# Sequential mutation of an antibody Fv against a DsrE family protein

The target is a bacterial DsrE family protein.

Target sequence: MNKLVILWTDRDKVSAENMIFMYGLNSKLKGWWDEVTLIIWGASTELTANDETIQKSVKKMIDNGVHIKACKACAENLNAVEKLESIGVEVFYIGQTLTEYLKDKDVTVLTF

Starting Fv, with VH and VL each numbered sequentially: VH: DVQLQESGPSLVKPSQTLSLTCSVTGDSSTFSYWSWIRKFPGNRLEYMGYVFLSDSTYYNPSLKSRISITRDTSKNQYYLDLNSVTTEDTATYYCANKGLKYWGQGTLVTVSA VL: DIVLTQSPATLSVTPGNSVSLSCRASQSILNALHWYQQKSHESPRLLIKAANKLLSGIPSRFSGSGSGTDFTLSINSVETEDFGMYFCQQEFDQPPTFGGGTKLEIK

A model of the two together, with the target as the first chain:
Amino acid sequence: MNKLVILWTDRDKVSAENMIFMYGLNSKLKGWWDEVTLIIWGASTELTANDETIQKSVKKMIDNGVHIKACKACAENLNAVEKLESIGVEVFYIGQTLTEYLKDKDVTVLTF
Amino acid sequence: DVQLQESGPSLVKPSQTLSLTCSVTGDSSTFSYWSWIRKFPGNRLEYMGYVFLSDSTYYNPSLKSRISITRDTSKNQYYLDLNSVTTEDTATYYCANKGLKYWGQGTLVTVSA
Amino acid sequence: DIVLTQSPATLSVTPGNSVSLSCRASQSILNALHWYQQKSHESPRLLIKAANKLLSGIPSRFSGSGSGTDFTLSINSVETEDFGMYFCQQEFDQPPTFGGGTKLEIK
Repeated sequence: MNKLVILWTDRDKVSAENMIFMYGLNSKLKGWWDEVTLIIWGASTELTANDETIQKSVKKMIDNGVHIKACKACAENLNAVEKLESIGVEVFYIGQTLTEYLKDKDVTVLTF
Repeated sequence: DVQLQESGPSLVKPSQTLSLTCSVTGDSSTFSYWSWIRKFPGNRLEYMGYVFLSDSTYYNPSLKSRISITRDTSKNQYYLDLNSVTTEDTATYYCANKGLKYWGQGTLVTVSA
Repeated sequence: DIVLTQSPATLSVTPGNSVSLSCRASQSILNALHWYQQKSHESPRLLIKAANKLLSGIPSRFSGSGSGTDFTLSINSVETEDFGMYFCQQEFDQPPTFGGGTKLEIK
């Protein structure tokens, strides 16, 4: 089972829309990966919580089978937990899960 | 103003599958997680798992090979299946929402020959 | 799994007095610790989330404190409706785990 995890940390909206979301969505739709997960952690949390265009893109990815998860500690610091969950982002203390992904030979992790 | 109610058998034989339903009434539009928790004799609580809004699931590793949590949004219901039960699975089973703020009343399930 | 140790197991108190209930985690859980009350024949009731955030509708005599590994639930001037079981629960690591409980009973 070939899994892609995209760890998305920066706030650059152009990169998000034109690389991260574009590749994450299309690589799932084209079947290049069995599973695609986007992890929102850091400045990307603030961008996602506050930008409606980004929120629509995230919902589109979820609707097309991309798993989108976020760090709860970060989201709490930014008062963003409820917003992220309302758009379909799974929010939890994700450090253990990220560590498992990084150690798993069947998982490829890309960091932005 | 949300109510959760568990339903299902109160007695299950060893090796069978325990199947429970949680029915949700009232305004659950803010619910994102649907969880199952059980309380053993002796007051020990165990978090069993959840299904999330995207149908992603989390299962307690102690139960991972035996547990399935699913939902039917058209019926506003979600389900627990626990396979291959033993007497050690005798417990009161609760359904609950995000953050474990809203709980059902609980249903006692006894596993006995 | 993260073990939560609650103490004392039983606490006897005369109504009107104040009490503190302890929950200790086997490793740091930051502030991801929640407190529940369960009375006989009832489902658990969430009192406090994230160590110190009192839920709407919970009497102000309840408060929570602590972070890291040591957490306290305090009840100022215990009332007769407060008797029952109290559980702590962590959500920092998977699986979420509960403490063994403290029974608050009338002295």

All structures and outcomes described here are computational predictions, and none is an experimental measurement.

## Trial 1

When introduced into the starting Fv, VH D55->G/K98->N/G99->D is predicted to impair binding severely. Of the three original residues, only K98 in CDR-H3 makes a steady contact, a salt bridge with the helical target residue E85. Neutral asparagine cannot reproduce that pairing, which may contribute, but the variant cannot be placed reliably on the target and the cause remains unresolved.

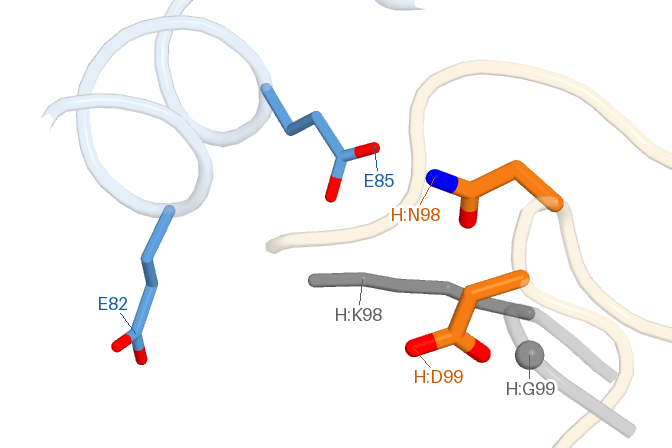
VH K98->N/G99->D near target E82 and E85, with old side chains in gray, new ones in orange and target residues in blue. Throughout, dashed lines are the polar contacts of just the one model drawn; the text goes by what most predictions agree on, which may be fewer bonds.

## Trial 2

The VH G99->Y/VL F92->W/D93->N variant is expected to bind more tightly than the parent sequence. Where glycine offers no side chain, VH Y99 lies against target E85 and hydrogen-bonds to it. In CDR-L3, W92 preserves the aromatic packing against target Y93, and N93 settles against target Q96, which aspartate only grazes. VH Y33 loses its packing with target E90. The new tyrosine contact plausibly helps, although no mutation is isolated. All three enter the parent sequence.

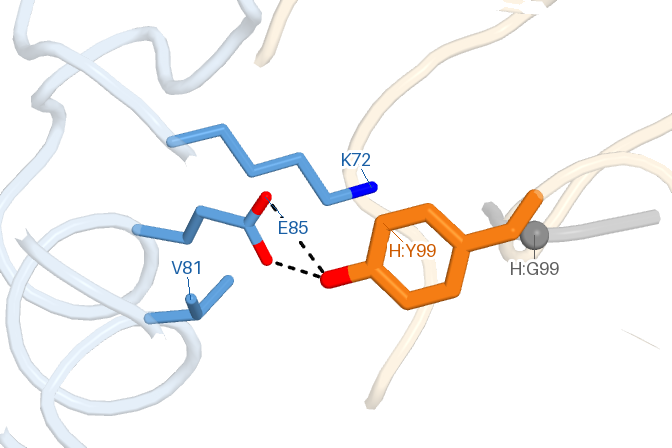
VH G99->Y with target K72, V81 and E85.

## Trial 3

VL N93->S makes predicted binding essentially no different. Serine exchanges asparagine's packing against target Q96 for a hydrogen bond, suggesting that either small polar residue serves here. The parent sequence keeps asparagine.

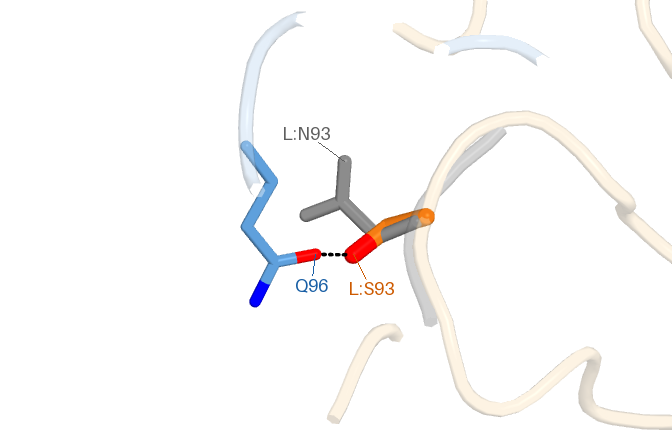
VL N93->S beside target Q96.

## Trial 4

For VH Y33->A/VL N93->T, the computed consequence is that binding worsens. Y33 in CDR-H1 rests against target E85 and hydrogen-bonds both to it and to the backbone of target V91. Alanine reaches neither, and VL T93 scarcely meets target Q96. A salt bridge gained between VH K98 and target E85 does not compensate. The missing tyrosine is the likelier cause, though threonine may contribute.

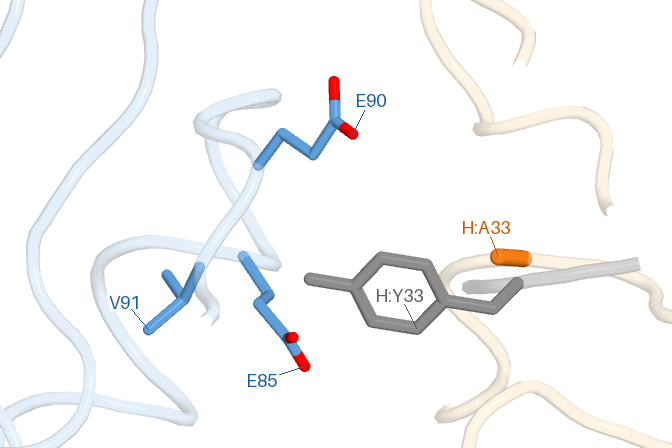
VH Y33->A with target E85, E90 and V91.

## Trial 5

When introduced into the parent sequence, VH F52->Y/S54->D is predicted to impair binding. F52 in CDR-H2 covers target E85, G88, V89 and E90. Tyrosine adds hydrogen bonds to the target backbone but packs less broadly. Aspartate, replacing a serine with only marginal contacts, bonds to target H67 but brings negative charge close to target E90. VH Y33 also loses target E85, and VH S56 its hydrogen bond to target E90. Repulsion and disturbed neighbors appear to outweigh the new bonds.

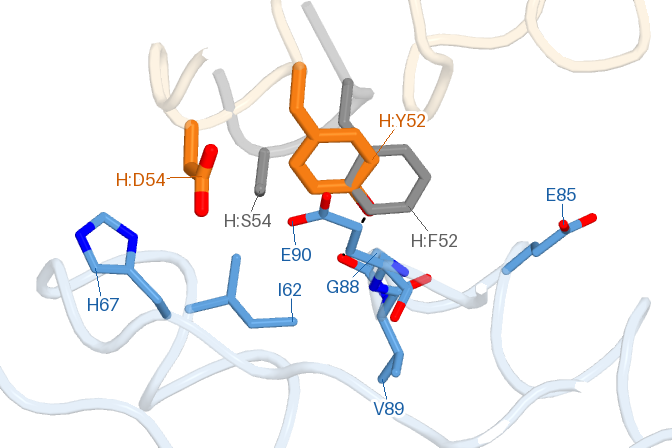
VH F52->Y/S54->D with target H67, E85, G88, V89 and E90.

## Trial 6

The VL Q94->R variant is predicted to bind more tightly than the parent sequence. Glutamine packs against target F92 and makes a backbone hydrogen bond with target Q96. That bond is absent from this model, but arginine retains the packing and adds a salt bridge to target E90. Its long chain and positive tip seem well matched to a strand presenting an aromatic ring beside a carboxylate. The mutation is carried forward.

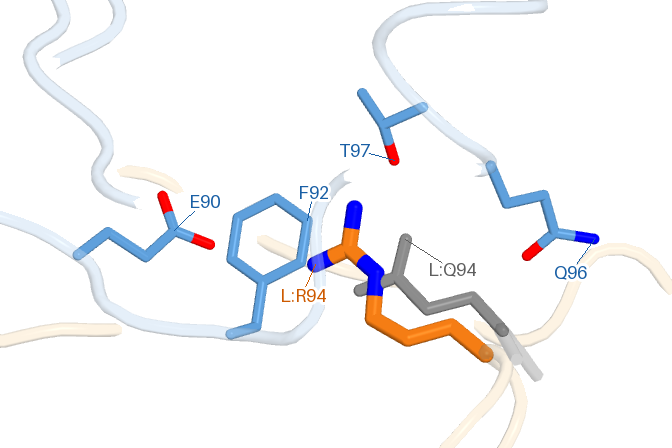
VL Q94->R with target E90, F92, Q96 and T97.

## Trial 7

VH Y33->F/Y50->K/F52->S makes modelled binding weaker. Lacking the hydroxyl, F33 loses the hydrogen bonds to target E85 and V91 and lies against target E90. K50 replaces tyrosine's hydrogen bond and packing at that same glutamate with a salt bridge, while S52 keeps little of phenylalanine's footprint. The Fv shifts, gaining contacts at target H67 and G88 but losing the VH S56 hydrogen bond. The extra charge pair apparently cannot repay these combined losses.

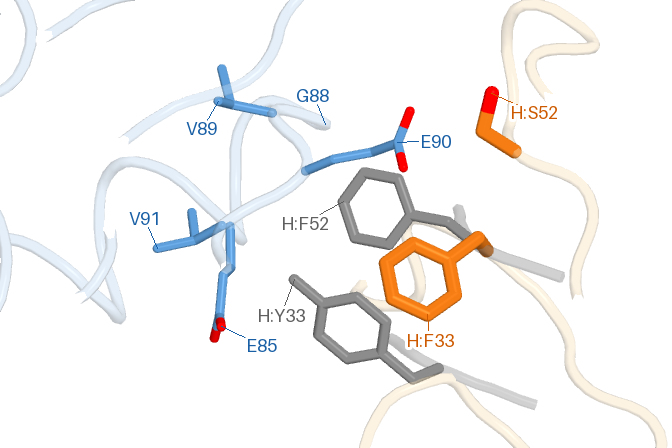
VH Y33->F/F52->S with target E85 and G88 to V91.

## Trial 8

With VH F52->I/L53->W/VL E91->M, the prediction is that binding worsens greatly. The mutations remove the ring of VH F52, enlarge a leucine that only brushes target E85, and eliminate the charge by which VL E91 pairs with target K72. No dependable bound arrangement emerges, so contacts cannot apportion the damage.

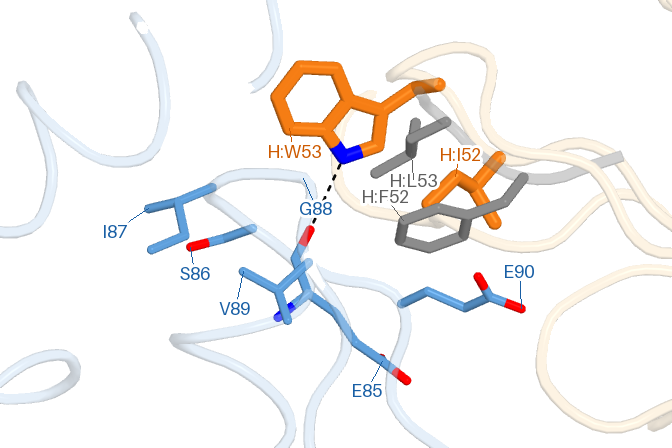
VH F52->I/L53->W beside target residues E85 to E90.

## Trial 9

When introduced into this binder, VH Y33->K/F52->E/L53->D is expected to impair binding sharply. K33 keeps the bond to the target V91 backbone but loses target E85, and D53 makes no stable contact. E52 puts a carboxylate beside target E90 in place of broad aromatic packing, and VH S56 loses its bond there. As in trial 5, added acid in CDR-H2 seems poorly suited to this acidic surface.

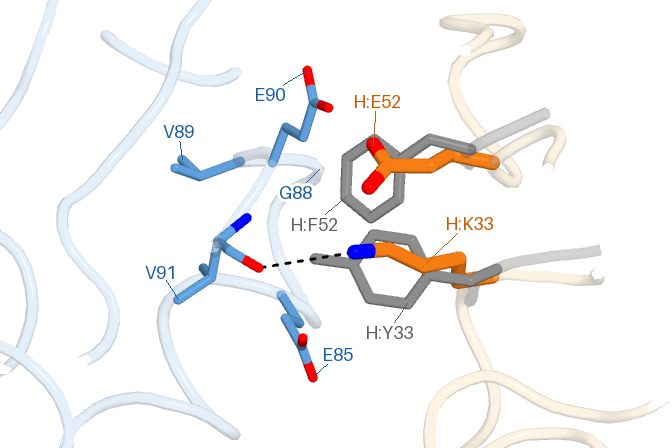
VH Y33->K/F52->E with target E85 and G88 to V91.

## Trial 10

The VH S56->R/VL W92->L/R94->M variant is predicted to bind far less tightly than the parent sequence. VH R56 replaces serine's hydrogen bond to target E90 with a salt bridge and engages target H67, but approaches the like-charged target K69. VL L92 still meets target Y93, whereas VL M94 gives up both the salt bridge to target E90 and the packing against target F92. Positive charge may therefore be better placed at VL 94, although the effects are not separated.

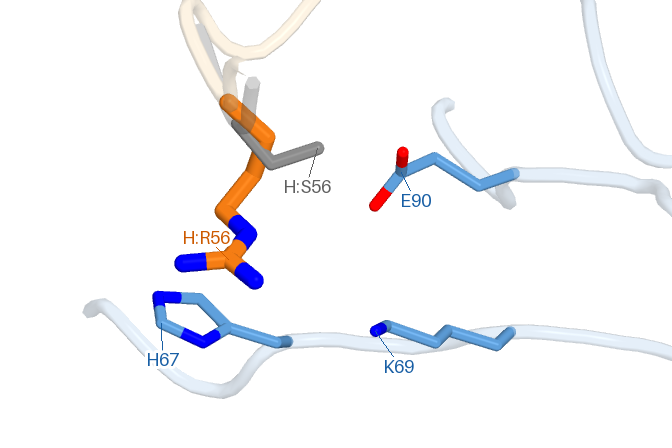
VH S56->R with target H67, K69 and E90.

## Trial 11

VL E91->M/W92->D/N93->S makes predicted binding much weaker, and the variant's placement is uncertain. Serine alone is tolerated in trial 3, so suspicion falls on the other two mutations, which remove the charge partner of target K72 and the ring lying against target Y93.

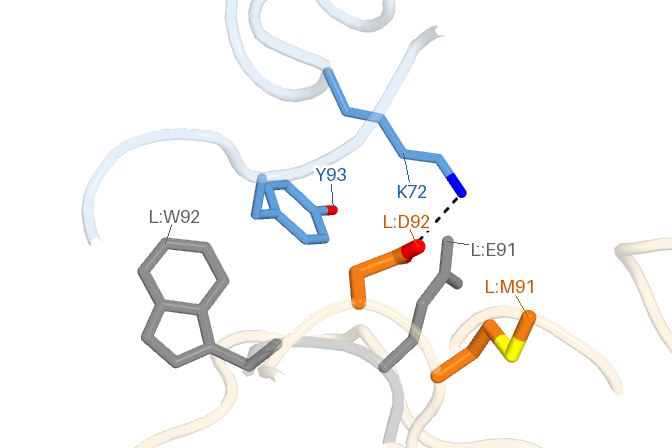
VL E91->M/W92->D with target K72 and Y93.

## Trial 12

For VH Y33->L/VL E91->G, the modelled consequence is that binding worsens greatly. Leucine retains none of tyrosine's contacts with target E85 and V91. Glycine loses target K72 and hardly reaches target Y93, from which VL A32 also disengages. New contacts from VH S32 and K98 to target E85 seem insufficient when both chains lose an attachment point.

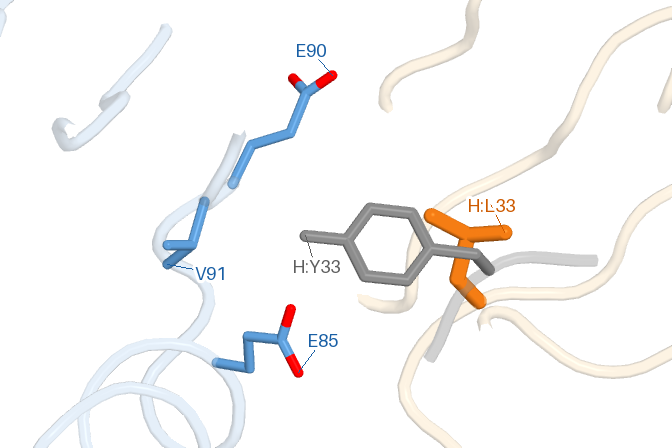
VH Y33->L with target E85, E90 and V91.

## Trial 13

When introduced alone, VL E91->W is predicted to impair binding severely. Glutamate packs against target K72 and Y93 and forms a salt bridge with the lysine. Tryptophan, despite its size, manages only a glancing contact with target Y93. Either lost charge or excess bulk could be responsible.

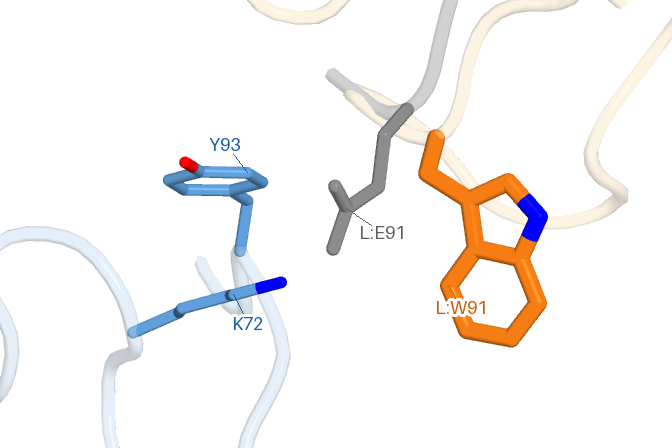
VL E91->W with target K72 and Y93.

## Trial 14

The VL E91->L variant is expected to bind far less tightly than the parent sequence. Leucine likewise loses target K72 and most contact with target Y93. Because it is much closer to glutamate in size, the missing carboxylate explains the two single mutations better than bulk does.

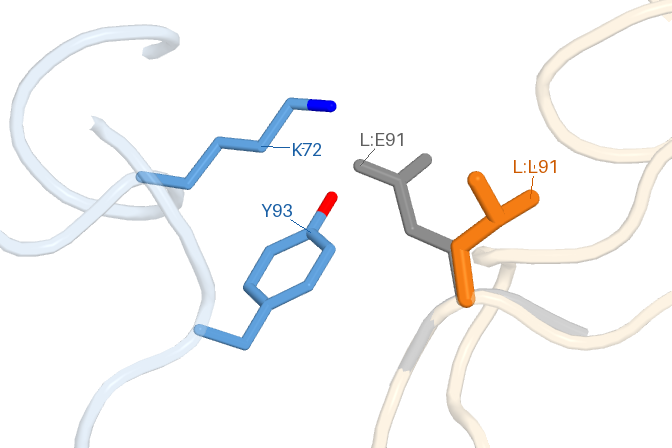
VL E91->L with target K72 and Y93.

## Trial 15

VH S54->T/VL L30->R makes computed binding stronger. Serine only skims target I62 and G88, whereas threonine, with its extra methyl group, packs against that loop glycine. In CDR-L1, arginine converts a position without steady contact into a salt bridge with the helical target residue E76. Both seem to extend the interface without disrupting it, though their shares are unknown. Both join the parent sequence.

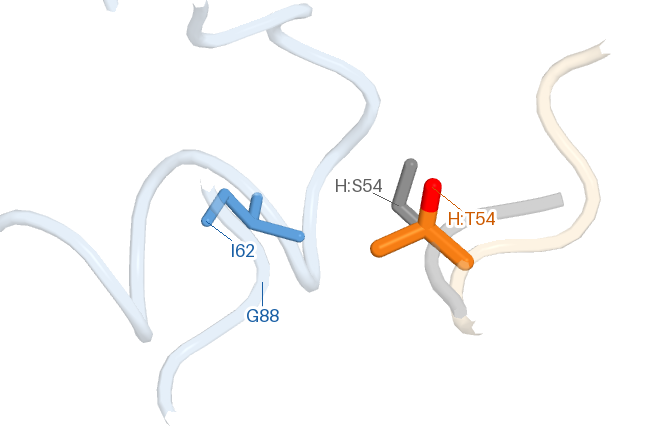
VH S54->T with target I62 and G88.

## Trial 16

With VH F52->G, the prediction is that binding worsens drastically. All of this position's packing across target E85, G88, V89 and E90 disappears. VH Y33 also loses its hydrogen bond to target E85, and VH T54 leaves target G88. New bonds from VH S32 and Y33 to the target backbone do not compensate, suggesting that the ring both covers the surface and positions its neighbors.

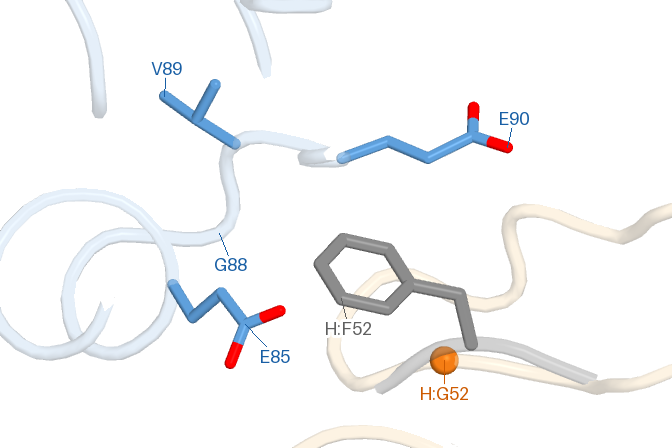
VH F52->G with target E85, G88, V89 and E90.

## Trial 17

When introduced together, VH F52->Y/VL R30->Q/R94->Y are predicted to impair binding severely. Replacing the arginines removes the salt bridges to target E76 and E90, although VL Y94 still contacts target F92 and Q96. VH Y52 bonds to the target G88 backbone but packs less widely, and VH Y33 loses target E85, as in trial 5. That recurrence suggests the added hydroxyl disturbs the local fit, compounding the lost charges.

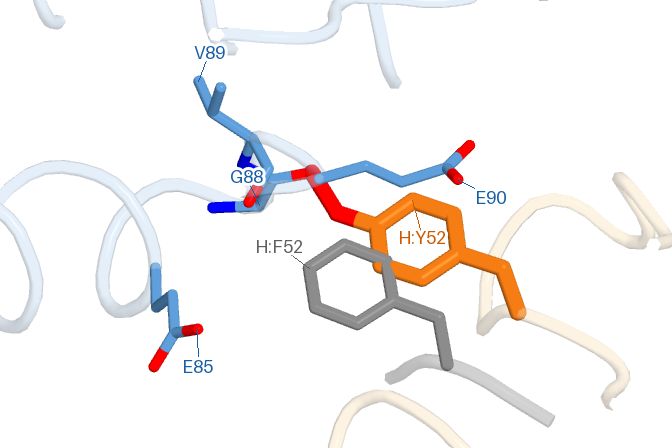
VH F52->Y with target E85, G88, V89 and E90.

## Trial 18

The VH Y33->A/Y99->F/VL N93->D variant is expected to bind less tightly than the parent sequence. Both tyrosine hydrogen bonds to target E85 vanish: A33 makes no steady contact, and F99 only brushes the surface. VL D93 still lies against target Q96, but VL R30 loses its salt bridge. VH K98 takes up contacts with target E85 and V91, apparently an incomplete substitute for the tyrosines.

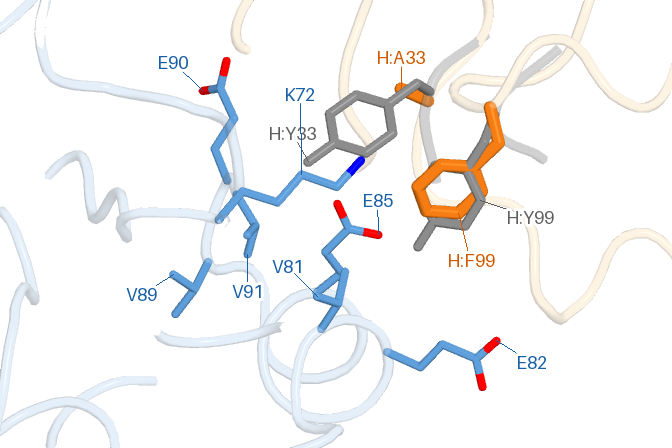
VH Y33->A/Y99->F with target residues including K72, V81, E85 and V91.

## The final design and what the target favors

The best design is that of trial 15, carrying VH S54->T/G99->Y/VL L30->R/F92->W/D93->N/Q94->R. It is predicted to bind far better than the starting Fv, with a confidently modelled interface.

Final sequence: VH: DVQLQESGPSLVKPSQTLSLTCSVTGDSSTFSYWSWIRKFPGNRLEYMGYVFLTDSTYYNPSLKSRISITRDTSKNQYYLDLNSVTTEDTATYYCANKYLKYWGQGTLVTVSA VL: DIVLTQSPATLSVTPGNSVSLSCRASQSIRNALHWYQQKSHESPRLLIKAANKLLSGIPSRFSGSGSGTDFTLSINSVETEDFGMYFCQQEWNRPPTFGGGTKLEIK

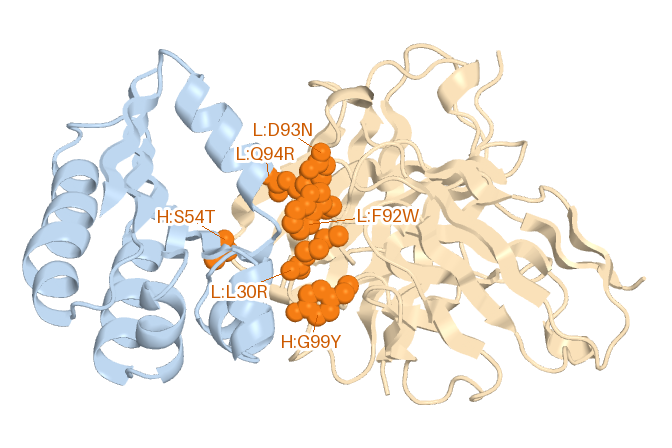
The final complex, with the target in pale blue, the binder in pale orange and side chains that differ from the start as orange spheres.

The predictions favor aromatic packing and hydroxyl groups around target E85 and E90. VH F52 covers the segment between them, VH Y33 and Y99 hydrogen-bond to the first glutamate, and VH Y50 and S56 to the second. VH T54 adds packing at target G88, while VL A32 and W92 meet target Y93. VL 93 accepts asparagine or serine beside target Q96.

They also favor locally matched charges: VL E91 opposite target K72, VL R94 opposite target E90, VL R30 opposite target E76, and VH K98, which in the final model pairs with target E82. Single mutations give the clearest support for VH F52, VL E91 and VL R94, while the other roles are inferred from contacts and combined mutations.

The models disfavor neutralizing VL E91 or removing the VH F52 ring. Less directly, they argue against replacing VH Y33, placing tyrosine at VH 52, or adding acid near target E90. New polar contacts tend to accompany better predicted binding when the existing packing and charge pairs largely survive.